# A nanobody against a bacterial four helix bundle protein

The nanobody covers a mostly helical surface of a bacterial four helix bundle protein, where small hydrophobic side chains lie among charged ones, and reaches it with CDR2 and CDR3. All structures here are computed, and the effect of each swap is inferred from them rather than measured.

Target sequence: MGAEIRSHRDLRVWQLGMDLAEKIYAVTAAFPRDELYGLTSQLRRAATSIPANIAEGNARHSTREYARHISIALGSLCEVETFLELSQRLKYGDAHAIAQSLTQLAGEGRMLRGLHKSLLTKLRPTTGPNHQPPATSHQPPATSHQPPATSH

Starting nanobody: QVQLQESGGGLVQPGGSLRLSCAASGFTRDIYAMGWFRQAPGKEREFVAASFVKFGVTNYADSVKGRFTISTDNAKNTVYLQMNSLNSGDTAVYYCAATTRYVNDYGDSRQYSYWGQGTQVTVSS

Predicted complex (target, then binder):
């Protein structure tokens, strides 16, 4: 009698993103106090953005919006990678925990890229009788256009 | 009732080793972080080492890096401090501390809600 509602909590990519964000909070708690509003703040903002955008994208009823939020999450993942590698060069925090976090990030990145590719595939229009390059063309009502810039 | 019970303190010669233990009981929420602070007579309590229990993330005071190692047994809610190469500057009462709340600075004693009664470590020849 009721409809089944799936939430972002069922997504492995979200669950792992939450675990990673929690670990980043633990890792950065060991950073110098002078970094509280510097590198610590930047890492925490980027790390929390990953699961937040997965959840927001999942809640949208549009595949296009979902794909856009996953792209934002991937950007934040790259920020976290960059800041963790910087932390290693500065010798901040627990070096072993940072290395483990980078490994977890790589796994999360593979899952996010796989999800992003899957969503973009759903956005590709089926072959039609005629197709114009979209750079200056109007959108058809069915919203044809190109994440793939070139046909293969 | 929440309790932290330290053990393993004692008298040791310079260069010697001791292992401190702290058993946590009575917690109804997951422990976020456990750590060790110490206080020598007439001095302020100072940070020694801490662990974010879930992920095993550790931090050490500069004065003990390379000599002390913190570890945890999560199944027993117990934290250990292995102290090697002890010197007279390590003489103090060592306190176990814990919190069930998020910690943004392991070295800030004000972020730890629960404290043990302390165990004495004395390094003398």
């Amino acid at each position: 009698m009721g409809a089944e509602i799936r939430s972002h909590r069922d997504l492995r990519v979200w669950q792992l993103g939450m675990d990673l964000a929690e670990k980043i909070y633990a890792v950065t708690a060991a950073f110098p106090r002078d970094e509280l509003y510097g590198l610590t703040s930047q890492l925490r903002r980027a790390a929390t953005s990953i699961p937040a955008n997965i959840a927001e994208g999942n809640a949208r009823h549009s595949t296009r919006e979902y794909a856009r939020h996953i792209s934002i999450a991937l950007g934040s993942l790259c920020e976290v990678e960059t800041f963790l590698e910087l932390s290693q060069r500065l010798k901040y925090g627990d070096a072993h925990a940072i290395a483990q976090s980078l490994t977890q990030l790589a796994g999360e990145g593979r899952m996010l890229r796989g999800l992003h590719k899957s969503l973009l595939t759903k956005l590709r229009p089926t072959t039609g009788p005629n197709h114009q390059p979209p750079a200056t063309s109007h959108q058809p009502p069915a919203t044809s256009h190109q994440p793939p810039a070139t046909s293969h | 009732q929440v309790q932290l019970q330290e053990s393993g303190g004692g008298l040791v010669q310079p260069g010697g080793s001791l292992r401190l233990s702290c058993a946590a009981s009575g917690f109804t929420r997951d422990i976020y972080a456990m750590g060790w602070f110490r206080q020598a007579p007439g001095k302020e309590r100072e940070f020694v080492a801490a662990s974010f229990v879930k992920f095993g993330v550790t931090n050490y005071a500069d004065s003990v890096k390379g000599r002390f190692t913190i570890s945890t047994d999560n199944a027993k809610n117990t934290v250990y401090l292995q102290m090697n190469s002890l010197n007279s500057g390590d003489t103090a009462v060592y306190y176990c501390a814990a919190t069930t709340r998020y910690v943004n600075d392991y070295g800030d004693s004000r972020q730890y809600s629960y404290w043990g009664q302390g165990t004495q470590v004395t390094v003398s020849s």

Numbering runs sequentially along each chain, not by an antibody scheme. Every swap is in the binder, and each variant is built on and compared with the current lead, initially the starting design.

## F52T and D105Q

Q: Do F52T and D105Q together affect binding?

A: They seem to: predicted binding weakens sharply. In the current lead, CDR2's F52 rests on target A26, and CDR3's D105 forms a salt bridge with target R33. The variant gives up both ring and charge and has no reliable pose, so neither swap can be singled out.

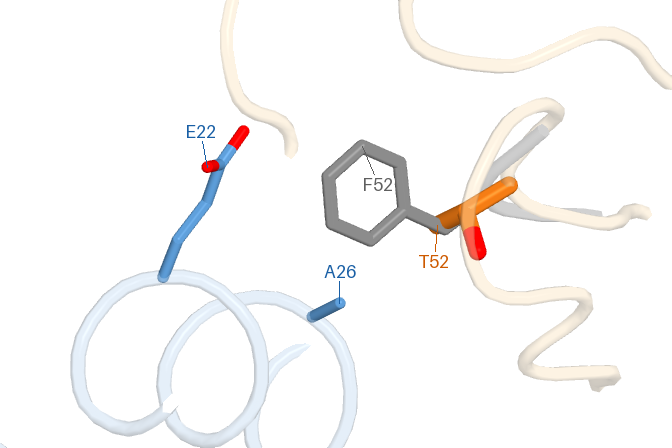
F52T near target E22 and A26, overlaid on the earlier pose, with the old side chain gray, the new one orange and target residues blue. The close-ups each come from a single predicted structure, whose polar contacts are dashed; some don't hold up in repeat predictions, and the text doesn't count them.

## F55L

Q: What consequence does F55L have for binding?

A: Predicted binding becomes much weaker. F55 in CDR2 lies against target E22 and K23, and with leucine the model cannot place the binder confidently. A flat ring may cover these long side chains better than a branched one.

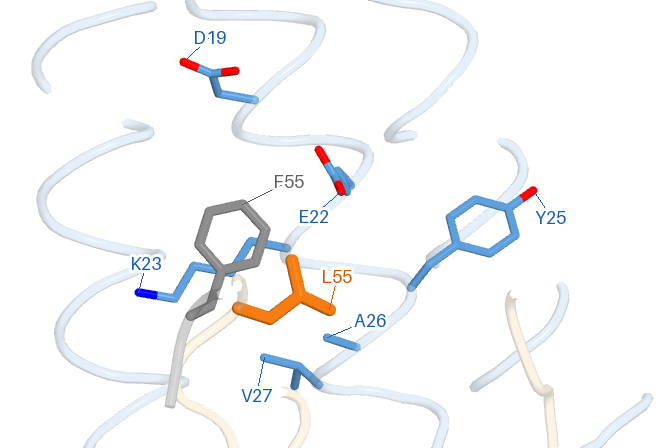
F55L overlaid on the earlier pose, near target E22, K23 and A26.

## D105I

Q: Does D105I impair binding?

A: No, it greatly improves predicted binding and becomes the current lead. The salt bridge gives way to packing against target R33 and L36, probably because isoleucine suits leucine and the hydrocarbon stem of arginine. Nearby, binder N104 gains hydrogen bonds to target R44, and binder Y106 bonds to the backbone of target A26.

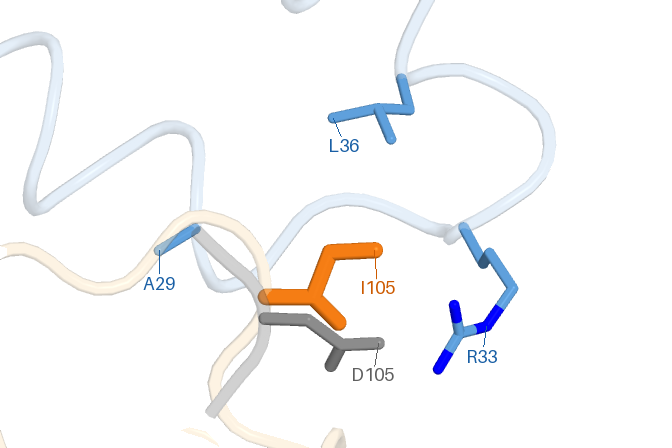
D105I with target A29, R33 and L36.

## N104T

Q: What is the predicted effect of N104T on binding?

A: Decline. N104 in CDR3 hydrogen-bonds to target R44 through both backbone and side chain. Threonine keeps only the backbone bond, perhaps because its hydroxyl cannot reach as far as the amide.

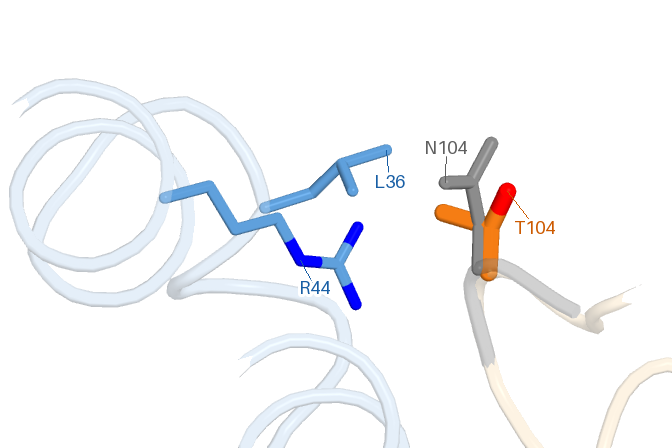
N104T with target L36 and R44.

## Y106W

Q: Should Y106W go into an affinity-maturation round?

A: No; it is predicted to undermine binding badly. Y106 in CDR3 packs against target A29 and A30, hydrogen-bonds to the backbone of A26, and pairs backbone to backbone with A29. Tryptophan, which yields no dependable pose, lacks the hydroxyl and may be too bulky here.

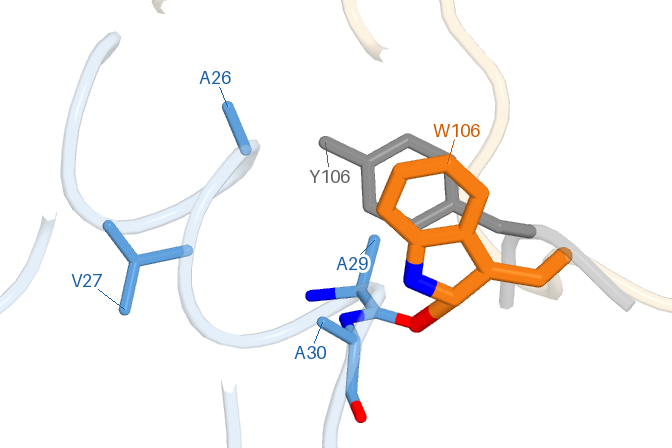
Y106W with target A26, V27, A29 and A30.

## G56N

Q: Is G56N worth pursuing?

A: Not for binding, which is predicted to stay about the same. Glycine and asparagine alike only graze target D94, so this CDR2 position seems to contribute little directly. The current lead keeps glycine.

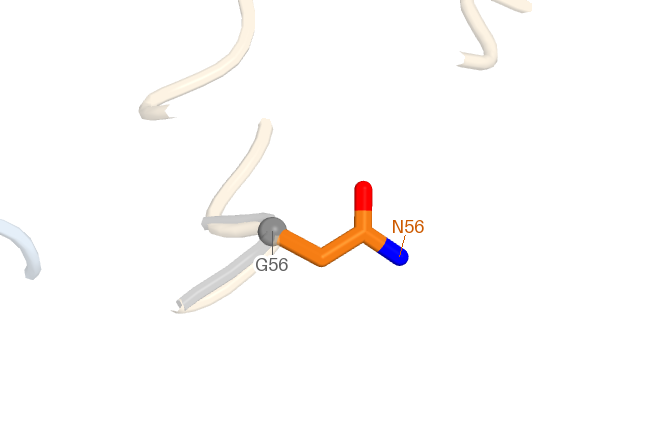
G56N, with no target residue close enough to draw.

## F55L on the I105 background

Q: Does F55L affect binding with I105 present?

A: It seems to: predicted binding weakens. This time leucine is modelled against target E22 and K23, just as phenylalanine is. The partners are unchanged, so a benefit from the ring's broader face remains an inference.

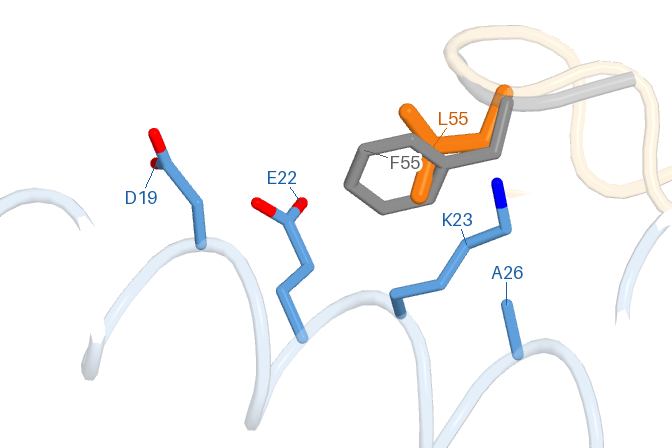
F55L with target D19, E22, K23 and A26.

## F52Y

Q: What does F52Y do to binding?

A: Very little is predicted to change, and it is not kept. Tyrosine retains the contact with target A26 and adds packing and a hydrogen bond to target E22, while binder Y106 gains packing on A26. Binder D108 loses its salt bridge to target R33, however, so gains and losses may cancel.

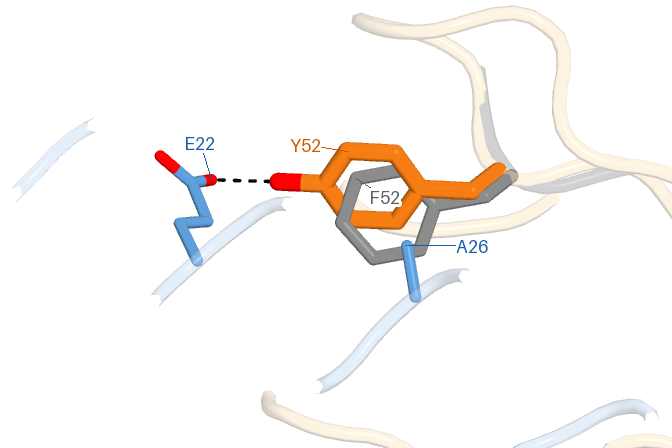
F52Y with target E22 and A26.

## N59D and D108Y

Q: Do N59D and D108Y together impair binding?

A: Yes, predicted binding is severely impaired. In the current lead, CDR2's N59 sits against target A30 and CDR3's D108 pairs with target R33. The variant puts a charge beside the alanine and a bulky neutral ring beside the arginine. No credible pose emerges, and either swap could be responsible.

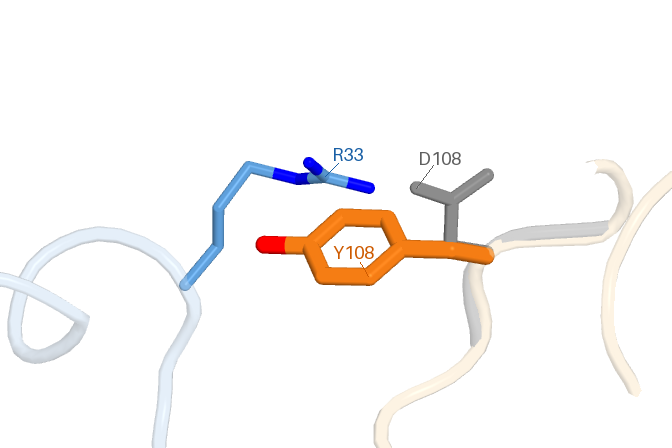
D108Y overlaid on the earlier pose, near target R33.

## V103P

Q: Which word describes the predicted effect of V103P on binding?

A: Improvement, and this variant becomes the current lead. Both valine and proline merely brush target A29 and R44, so contacts do not explain the gain. Proline may steady CDR3 just ahead of N104, I105 and Y106.

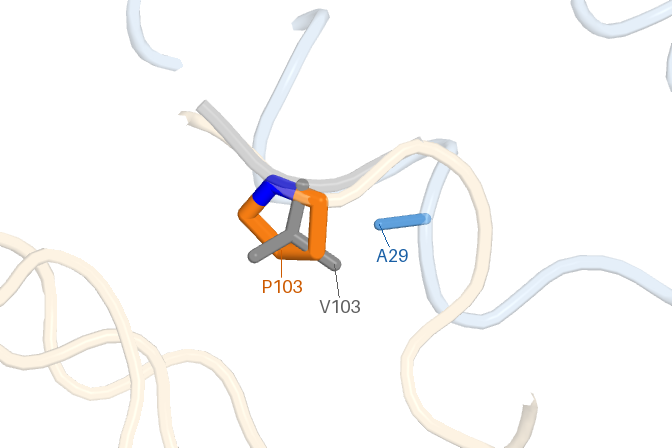
V103P with target A29.

## F52V and N59R

Q: Do F52V and N59R belong in an affinity-maturation round?

A: Not as a pair; predicted binding falls steeply. Position 52 still touches target A26, and position 59 still touches target A30. These contacts neither explain the drop nor show which swap causes it.

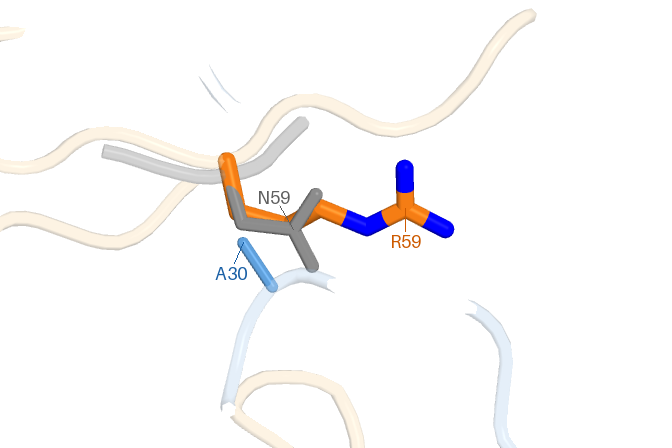
N59R with target A30.

## F55D

Q: Is F55D worth pursuing for binding?

A: No, it is predicted to bind far worse. In the current lead, F55 covers target E22, K23 and A26; with aspartate, the pose is uncertain. Losing the ring and placing a negative charge near E22 could both contribute.

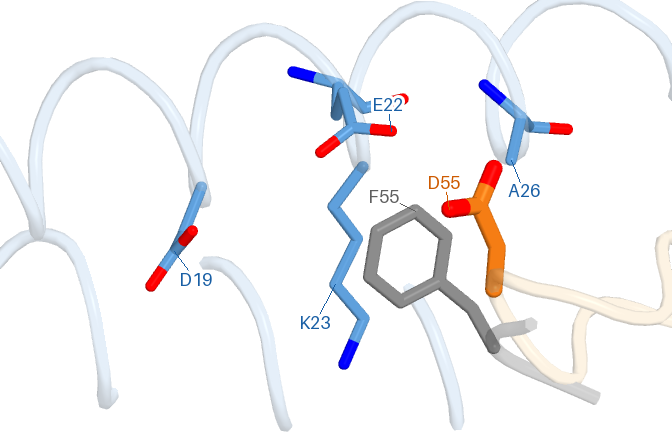
F55D overlaid on the earlier pose, near target E22, K23 and A26.

## V57L

Q: Does V57L affect binding?

A: It seems to: predicted binding weakens greatly. V57 in CDR2 nestles among target A26, V27 and A97. Leucine loses A97, and neighbouring binder T58 loses its backbone and side-chain hydrogen bonds to target D94. The longer side chain probably displaces this stretch of the binder.

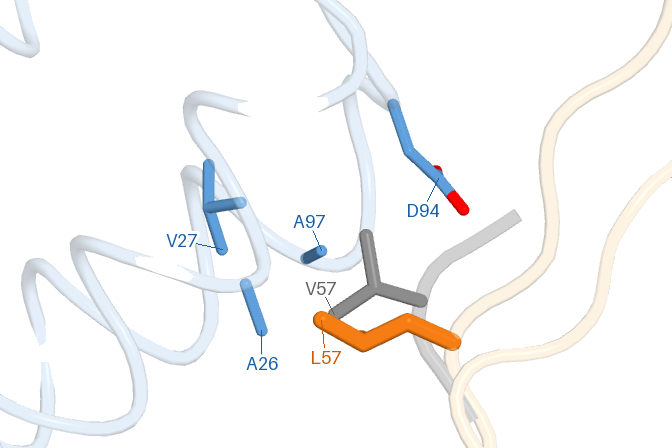
V57L with target A26, V27, D94 and A97.

## D108H

Q: What consequence does D108H have for binding?

A: Essentially none is predicted, and the current lead stands. Aspartate packs against target R33 and forms a salt bridge with it, whereas histidine makes only glancing contact. That salt bridge appears dispensable.

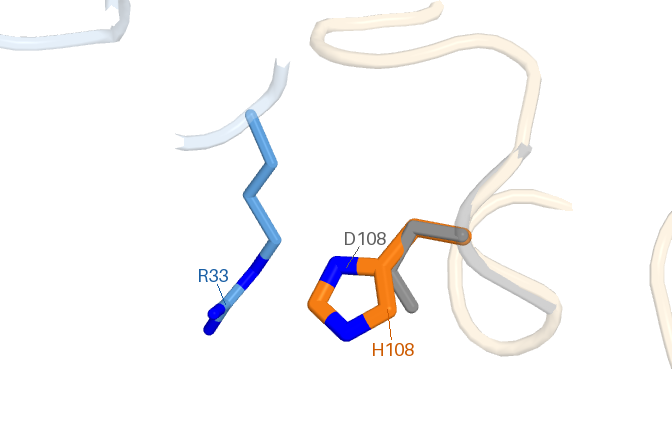
D108H with target R33.

## I105D

Q: Does I105D impair binding?

A: Yes, predicted binding is heavily impaired. Restoring aspartate recovers its salt bridge to target R33 but sacrifices the packing on R33 and L36, along with the backbone hydrogen bond from binder N104 to target R44. Hydrophobic contact again seems more useful here than charge pairing.

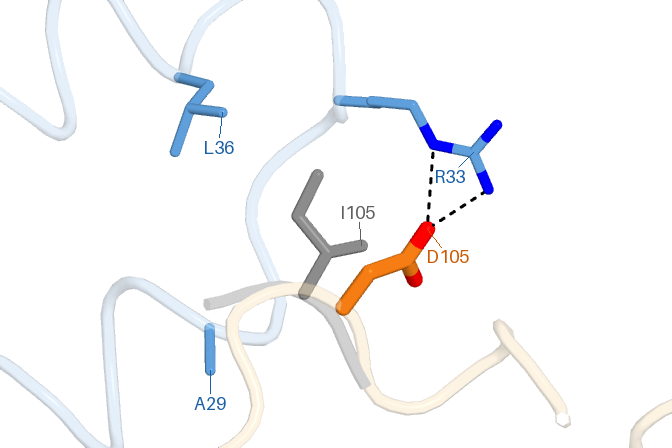
I105D with target A29, R33 and L36.

## F52N and F55Y

Q: What is the predicted effect of F52N with F55Y?

A: Improvement, so both are kept. N52 maintains the contact with target A26. Y55 no longer packs on A26, but stays against target E22 and K23 and adds a hydrogen bond to E22. A ring with a hydroxyl plausibly suits this charged patch, though neither swap is tested alone.

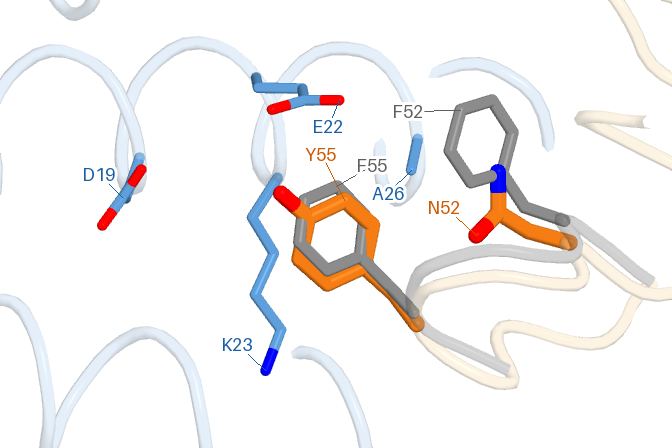
F55Y and F52N with target D19, E22, K23 and A26.

## The final design

The best design overall carries F52N, F55Y, V103P and D105I. It has a confidently modelled interface and is predicted to bind far better than the start.

Final nanobody: QVQLQESGGGLVQPGGSLRLSCAASGFTRDIYAMGWFRQAPGKEREFVAASNVKYGVTNYADSVKGRFTISTDNAKNTVYLQMNSLNSGDTAVYYCAATTRYPNIYGDSRQYSYWGQGTQVTVSS

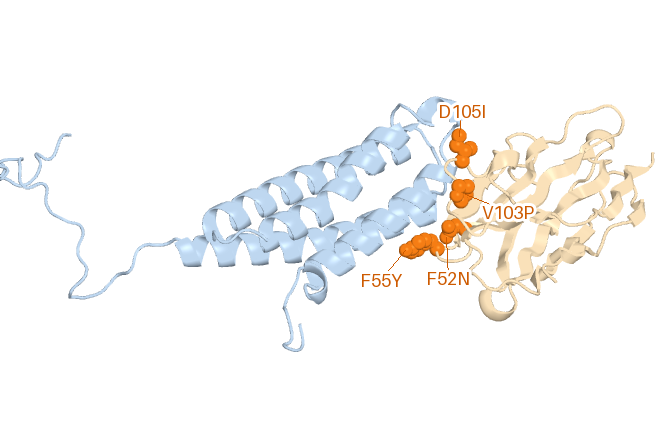
The final complex, with the target pale blue, the binder pale orange and side chains that differ from the start as orange spheres.

## What this target wants from a binder

In CDR2, the predictions favor an aromatic ring at 55 over target E22 and K23. They also favor compact valine at 57 among target A26, V27 and A97, leaving binder T58 bonded to target D94. Position 52 accepts tyrosine or, alongside Y55, asparagine.

In CDR3, they favor proline at 103, asparagine at 104 for target R44, hydrophobic isoleucine at 105 against target R33 and L36, and tyrosine at 106 over target A29 and A30. Positions 56 and 108 tolerate asparagine and histidine, respectively.

The predictions argue against leucine or aspartate at 55, threonine at 104, and the larger leucine at 57 or tryptophan at 106. Above all, they discourage trading the hydrophobic packing at 105 for a salt bridge, however inviting target R33 looks.